# Reshaping a nanobody's interface with an Arthrobacter DUF6504 protein

One aspartate stood out on the target, a DUF6504 family protein from Arthrobacter (possibly a single domain of it). It lay in a strand, where arginines from both CDR2 and CDR3 of the starting nanobody converged on it.

Target sequence: MLDVDERVVVRTTPDGRPLGFEWRDRQYRSTETPLRFYTRRPWWAEQSRIQKGIGPQVLETETWRITASGRGRSAERVFELVRDDADWVLARILG

Starting nanobody: QVQLVETGGGLVQPGGSLRLSCAASGFTVSNYSMGWARQVPGKGLEWVSRIFSDGYTSYQDSVKGRFTISRDNAKSTVYLQMNSLKPEDTAVYYCAKRWYSGGPLRILWGQGTQVTVSS

Co-folded model of the target and the binder:
Amino acid sequence: MLDVDERVVVRTTPDGRPLGFEWRDRQYRSTETPLRFYTRRPWWAEQSRIQKGIGPQVLETETWRITASGRGRSAERVFELVRDDADWVLARILG
Amino acid sequence: QVQLVETGGGLVQPGGSLRLSCAASGFTVSNYSMGWARQVPGKGLEWVSRIFSDGYTSYQDSVKGRFTISRDNAKSTVYLQMNSLKPEDTAVYYCAKRWYSGGPLRILWGQGTQVTVSS
Repeated sequence: MLDVDERVVVRTTPDGRPLGFEWRDRQYRSTETPLRFYTRRPWWAEQSRIQKGIGPQVLETETWRITASGRGRSAERVFELVRDDADWVLARILG
Repeated sequence: QVQLVETGGGLVQPGGSLRLSCAASGFTVSNYSMGWARQVPGKGLEWVSRIFSDGYTSYQDSVKGRFTISRDNAKSTVYLQMNSLKPEDTAVYYCAKRWYSGGPLRILWGQGTQVTVSS
């Protein structure tokens, strides 16, 4: 597992499912149906300085686990892409 | 010790401008995604703007064209220039350091600064 934390450009379906991305000058294409999940944290969980609100609002992080290979039929790897509004971050490589 | 301190909030009339500053210590600001979020008391946080380590900036749709995020690496400071302010922009604004380590997003928040847009 490798933490990456780099902004990437992701090609998606019209409904936002990732199909591929470019990372460090290499094109990656999805080889299996990506899995979407959300990590949810109360916005106060990391720091006590932020006032808790009356409403139960949390910070959601839309995360996609995508199995993909690079151009030339390289070995598949498992990537975690995070959607940050209209932008994407390659958070880590799992395997 | 890693710390973020926001300044520059206040009361302003609709159409006015404010510049928020976020002084960072204990880390190199250009190595991280930094951002501004805002919260109406009793409601959840929403992201307003982000500046990524590569310098790319992004904005929530409701503030595009009115707000500009920037950073000055020599001063370890992130800014949010807010122009054409509307009553809907009234909130506590928080500076954030954002990073991924071990999977989920990690966030360090500042104390917040109040922005009030009212006649």

Residues are numbered sequentially along each chain, not by an antibody scheme, which makes that aspartate Asp84. Every structure and every effect on binding described here was predicted by computation, not measured.

Near Asp84, the binder's CDR2 met target Arg7 and Asp87. CDR3 laid Tyr100 over target Val82, Val89 and Ala91, while the framework engaged the loop around target Trp43. Each design was made from, and compared with, the best one so far, called the parent.

## CDR2 at target Arg7 and Asp87

The first design, Phe52Glu/Tyr56Asp, put acids in place of two CDR2 rings that both rested against target Arg7 and Asp87. It was predicted to bind far worse than the parent, and no reliable pose emerged. The acids might have paired with Arg7, but they probably cost packing surface and were repelled by Asp87. This design could not separate the two replacements.

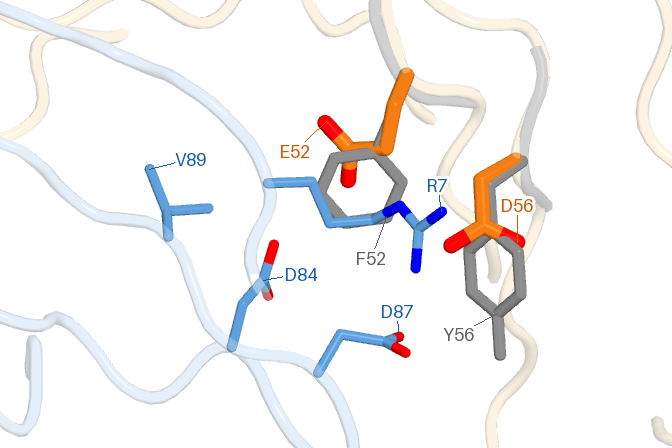
Phe52Glu/Tyr56Asp laid onto the parent's pose, with old side chains in gray, new ones in orange, and target Arg7, Asp84, Asp87 and Val89 in blue. The close-ups each come from a single predicted structure, whose polar contacts are dashed; the text goes by what most predictions agree on, which may be fewer bonds.

Tyr56Lys changed only the tyrosine that lay against target Arg7 and Asp87. The replacement was predicted to weaken binding greatly. The binder could not be placed with confidence, though a plausible reading is that lysine lacked the ring's flat face and brought a positive charge too near Arg7.

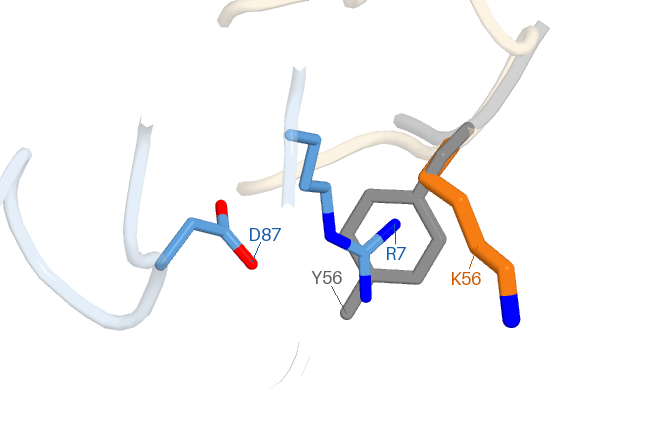
Tyr56Lys beside target Arg7 and Asp87.

Tyr56Ser exchanged the same ring, with its contacts to Arg7 and Asp87, for a small hydroxyl side chain. This design was inferior by the score, and its pose was uncertain. Since even an uncharged replacement lost ground, the ring itself probably mattered, with lysine's charge a possible further penalty.

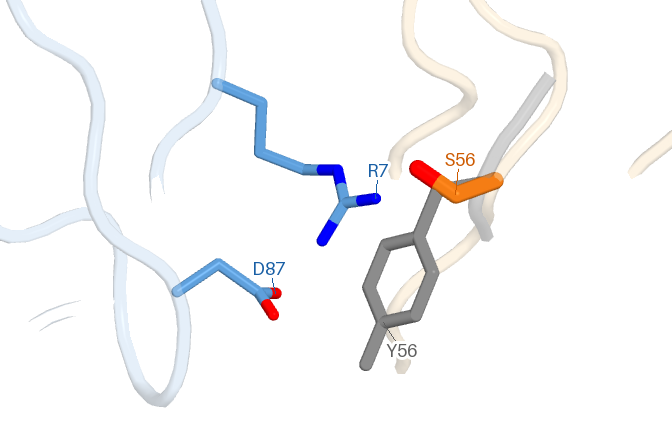
Tyr56Ser laid onto the parent's pose, near target Arg7 and Asp87.

Asp54Glu lengthened the CDR2 acid that leaned on target Arg7 and formed a salt bridge with it. It was predicted to be deleterious, and left no dependable pose to inspect. With the charge unchanged, the result suggested that the shorter aspartate held its carboxylate at a more suitable distance.

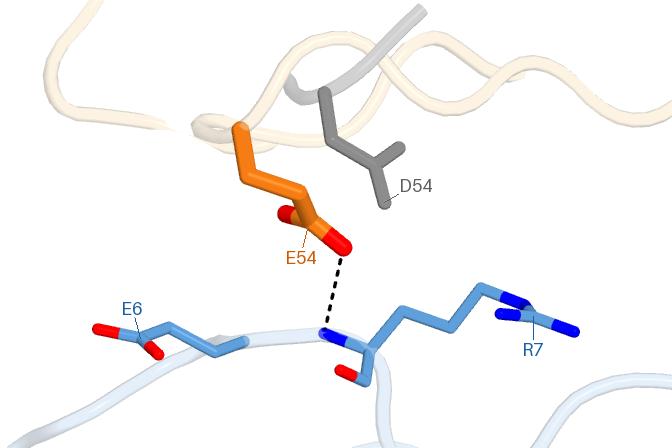
Asp54Glu with target Glu6 and Arg7.

## CDR3 at target Asp3 and Arg41

Ser101Asp altered a CDR3 serine that only grazed target Asp3. The design was predicted to bind worse. Its contacts could not be established, but repulsion between the new carboxylate and Asp3 was a likely cause.

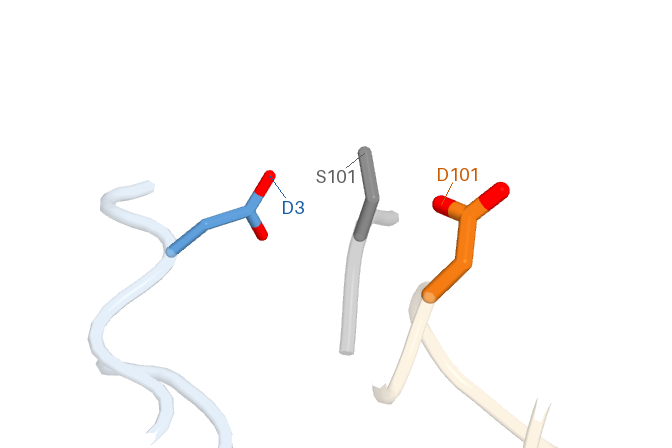
Ser101Asp next to target Asp3.

Pro104Thr replaced a CDR3 proline that had no consistent contact with the target. It was predicted to strengthen binding, and this design became the parent. Thr104 now rested against target Arg41. The added contact may explain the gain, although freeing the backbone from proline's ring could also have helped the loop settle.

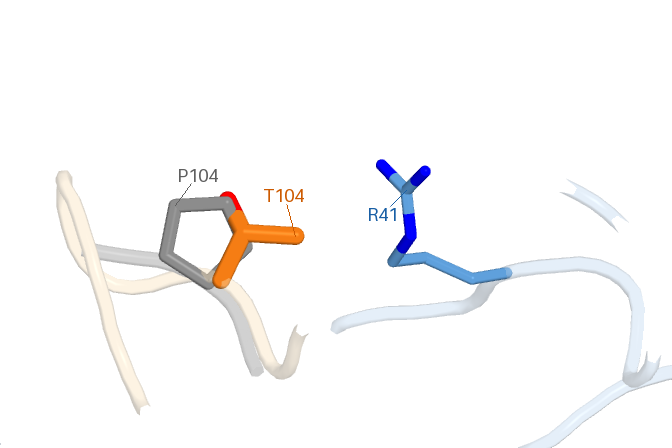
Pro104Thr with target Arg41.

## CDR2 at target Asp84, Asp85 and Asp87

Ser58Tyr enlarged a CDR2 residue that hydrogen-bonded to target Asp87. The replacement was predicted to be deleterious. Tyr58 made no lasting contact with the target, presumably because its hydroxyl sat too far from the backbone to reproduce the serine's bond.

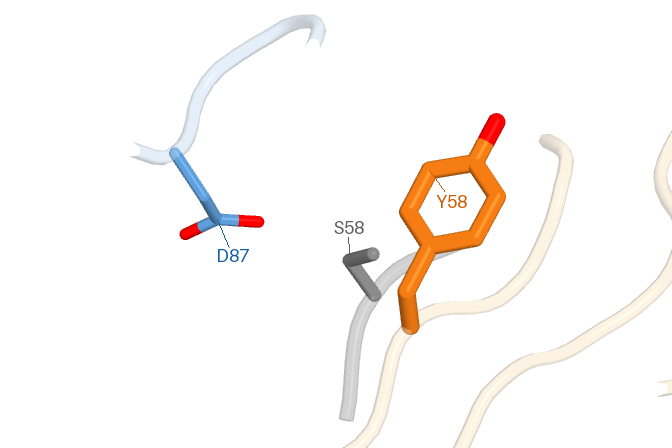
Ser58Tyr near target Asp87.

Arg50Tyr removed a CDR2 arginine that, in this parent, formed salt bridges with target Asp84 and Asp85, lay against Asp84 and hydrogen-bonded to its backbone. The design was far inferior by the score and had no trustworthy pose. A neutral ring was probably a poor substitute for a cation facing adjacent acids.

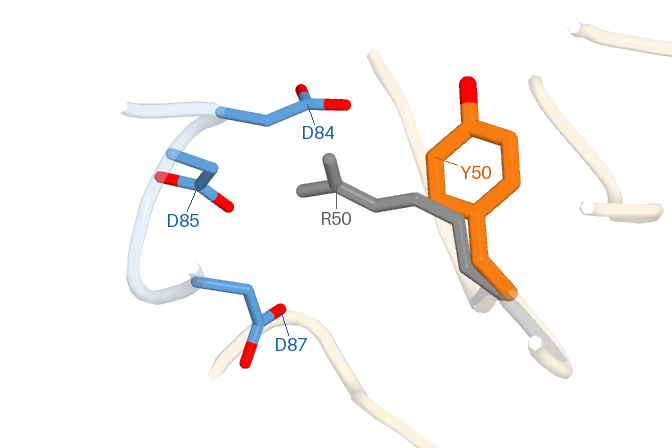
Arg50Tyr laid onto the parent's pose, with target Asp84, Asp85 and Asp87.

Arg50Lys exchanged that same partner of Asp84 and Asp85 for a different cation. It was predicted to bind better and was carried forward alongside Thr104. Lys50 kept the salt bridges and the packing on Asp84 but gave up the backbone hydrogen bond, while binder Asp54 regained close contact with target Arg7. The slimmer side chain may have let CDR2 sit more comfortably while still supplying the charge.

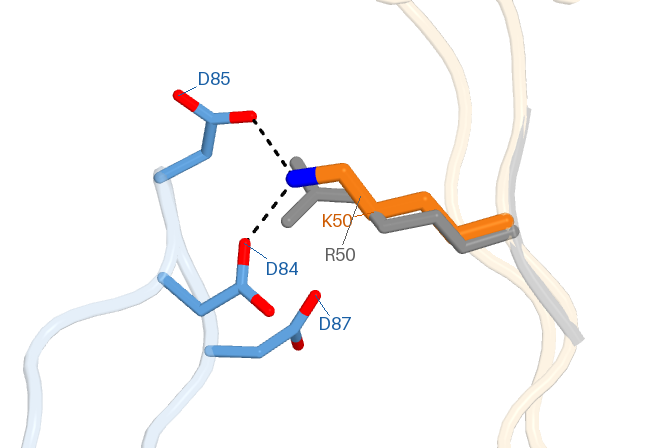
Arg50Lys facing target Asp84, Asp85 and Asp87.

Lys50Arg/Phe52Tyr restored arginine opposite target Asp84 and Asp85 and added a hydroxyl to the ring touching Arg7 and Asp87. The pair was predicted to be neutral, and the parent was retained. Arg50 lay against Asp84 but bridged only to Asp85. Tyr52 preserved the ring's packing and hydrogen-bonded to Asp84 and Asp87, and binder Tyr100 also gained a bond to Asp84. These new bonds may have offset the return to arginine.

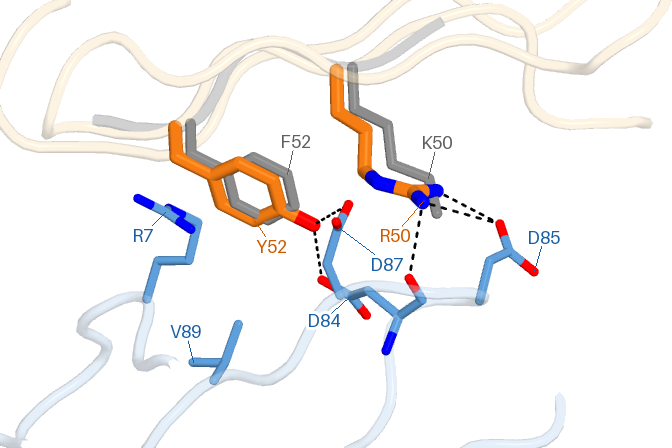
Lys50Arg/Phe52Tyr among target Arg7, Asp84, Asp85, Asp87 and Val89.

## CDR3 at target Thr39, Arg41 and Leu59

Thr104Tyr/Leu105Asp changed adjacent CDR3 residues. In this parent Thr104 just brushed target Thr39 and Arg41, while Leu105 sat against Leu59 and hydrogen-bonded through its backbone to Arg41. The design was predicted to bind far worse. Tyr104 only skimmed target Arg92, and Asp105 kept the backbone bond but lost Leu59.

The pose also shifted. Binder Trp47 lost its packing on target Trp43, Trp109 its bond to that residue's backbone, and Lys50 its bridge to Asp85, while binder Phe52 and Trp109 picked up target Val89 and Leu59, respectively. A charge in place of a hydrophobic contact could have caused this, but so could the bulk at position 104.

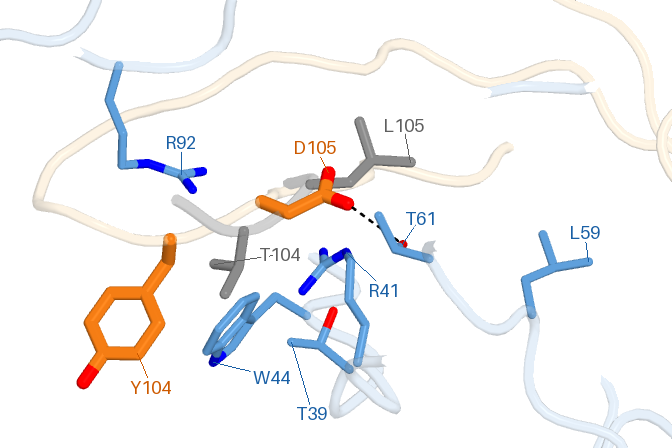
Thr104Tyr/Leu105Asp with target Thr39, Arg41, Trp44, Leu59, Thr61 and Arg92.

## The partners of target Asp84 and Asp3

Arg98Pro replaced the arginine at the base of CDR3 that formed a salt bridge with target Asp84. It was predicted to be strongly deleterious, and no convincing pose was found. Proline removed the charge and restricted the backbone, and either effect could have been responsible.

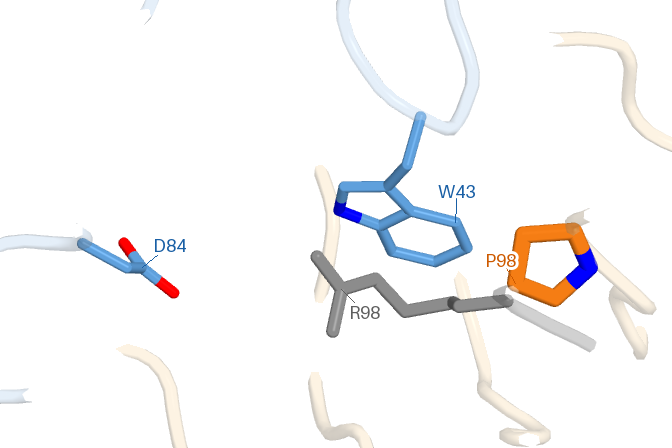
Arg98Pro with target Trp43 and Asp84.

Lys50Arg/Ser101Asn changed the lysine that bridged to target Asp84 and Asp85, together with the serine that by now hydrogen-bonded to Asp3. The combination was predicted to weaken binding greatly. Asn101 kept the bond to Asp3, but Arg50 retained only the bridge to Asp84. Binder Asp54 lost its packing on target Arg7, and Trp109 its bond to the Trp43 backbone, although Thr104 gained contact with Arg41. The losses suggested a disturbance extending well beyond the replaced residues.

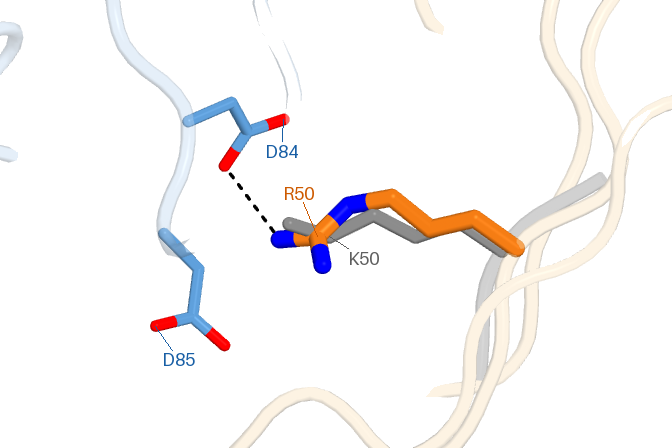
The Lys50Arg replacement with target Asp84 and Asp85.

Ser101Asn alone changed the hydrogen-bond partner of target Asp3 while leaving Lys50 in place. It was predicted to be neutral and was not carried forward. Asn101 maintained the bond, and the backbone of binder Tyr100 gained one to target Asp5. Position 101 thus seemed to accept an uncharged hydrogen-bond donor more readily than an acid. The preceding loss therefore pointed to Arg50, at least in combination with Asn101.

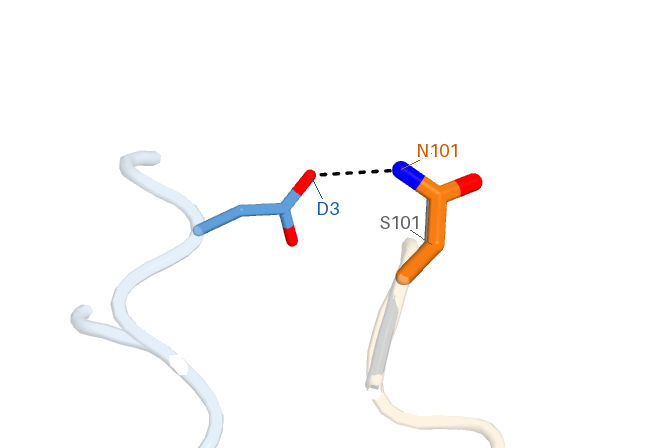
Ser101Asn beside target Asp3.

## Packing around target Val89 and Trp43

Val29Ile/Phe52Trp enlarged both a CDR1 residue with no regular target contact and the CDR2 ring that lay on target Arg7 and Asp87. The design was superior by the score and became the parent, carrying both replacements forward. Ile29 still made no steady contact, whereas Trp52 spread across Arg7, Asp84, Asp87 and Val89.

Binder Tyr100 gained hydrogen bonds to target Asp5 and Asp84, and Thr104 settled against Thr39. In exchange, binder Gln39 lost a bond to the backbone of target Gln51, and Lys50 and Asp54 lost their packing on Asp84 and Arg7. The broader indole was a plausible source of the gain, but neither replacement was tested alone.

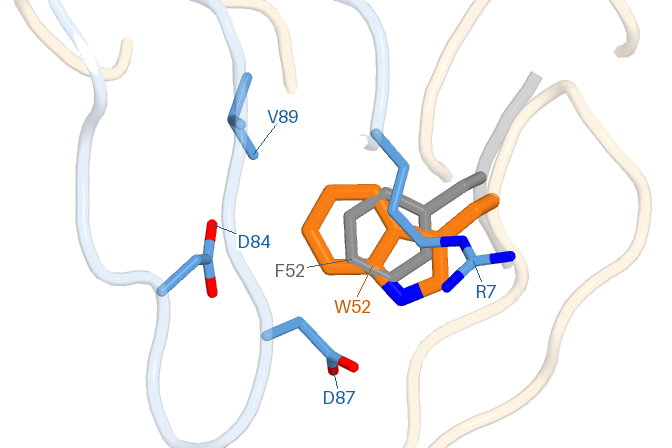
The Phe52Trp replacement with target Arg7, Asp84, Asp87 and Val89.

Ile107Pro replaced a CDR3 side chain that nestled against target Trp43. It was predicted to bind far worse. Pro107 touched Leu59 instead, binder Trp109 lost its bond to the Trp43 backbone, and binder Arg106 no longer lay against target Glu46. Thr104 traded its packing on target Thr39 for a hydrogen bond. Proline probably both withdrew hydrophobic cover from Trp43 and distorted the end of CDR3.

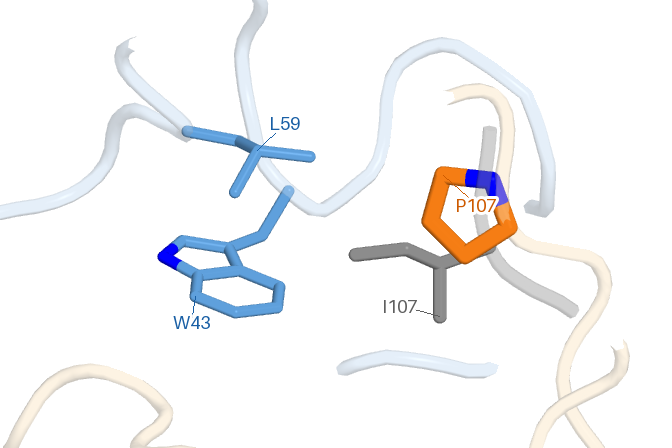
Ile107Pro with target Trp43 and Leu59.

Trp52Lys put a flexible cation in place of the indole that spanned target Arg7, Asp84, Asp87 and Val89. The design was far inferior by the score, and its pose could not be trusted. Despite the nearby acids, this position appeared to need an aromatic face more than a charge, consistent with the phenylalanine, tyrosine and glutamate variants.

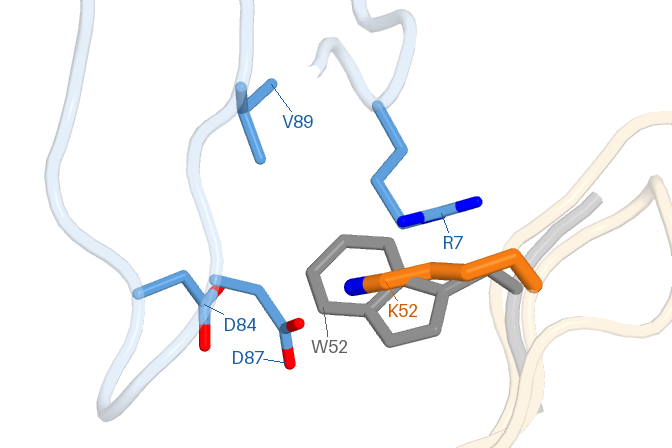
Trp52Lys laid onto the parent's pose, among target Arg7, Asp84, Asp87 and Val89.

## The whole interface

The best design overall was Val29Ile/Arg50Lys/Phe52Trp/Pro104Thr. It was predicted to bind far better than the starting nanobody, with a confidently modelled interface.

Final sequence: QVQLVETGGGLVQPGGSLRLSCAASGFTISNYSMGWARQVPGKGLEWVSKIWSDGYTSYQDSVKGRFTISRDNAKSTVYLQMNSLKPEDTAVYYCAKRWYSGGTLRILWGQGTQVTVSS

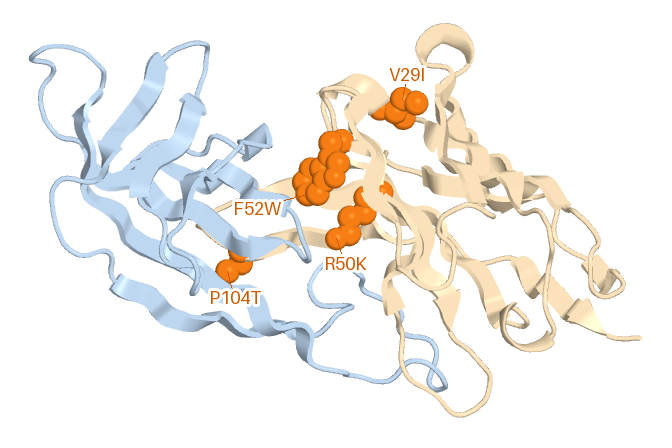
The final complex, with the target in pale blue, the binder in pale orange and the side chains that differ from the start as orange spheres.

The predictions favored cations facing the target's adjacent acids, with binder Lys50 bridging to Asp84 and Asp85 and Arg98 to Asp84. Around target Arg7 and Asp87, they favored aromatic rings at binder positions 52 and 56, aspartate over glutamate at 54, and serine over tyrosine at 58. In CDR3, they favored an uncharged hydrogen-bond donor at 101, threonine at 104, and aliphatic side chains at 105 and 107 against target Leu59 and Trp43, although Leu105 was never changed alone. Binder Tyr100 and framework residues Gln39, Leu45, Trp47, Tyr94 and Trp109 also carried the modelled interface but were never varied.

By the same predictions, the changes to avoid were charges in place of the CDR2 rings, loss of the cation at 50, an acid beside target Asp3, proline at 98 or 107, and the Thr104Tyr/Leu105Asp pair.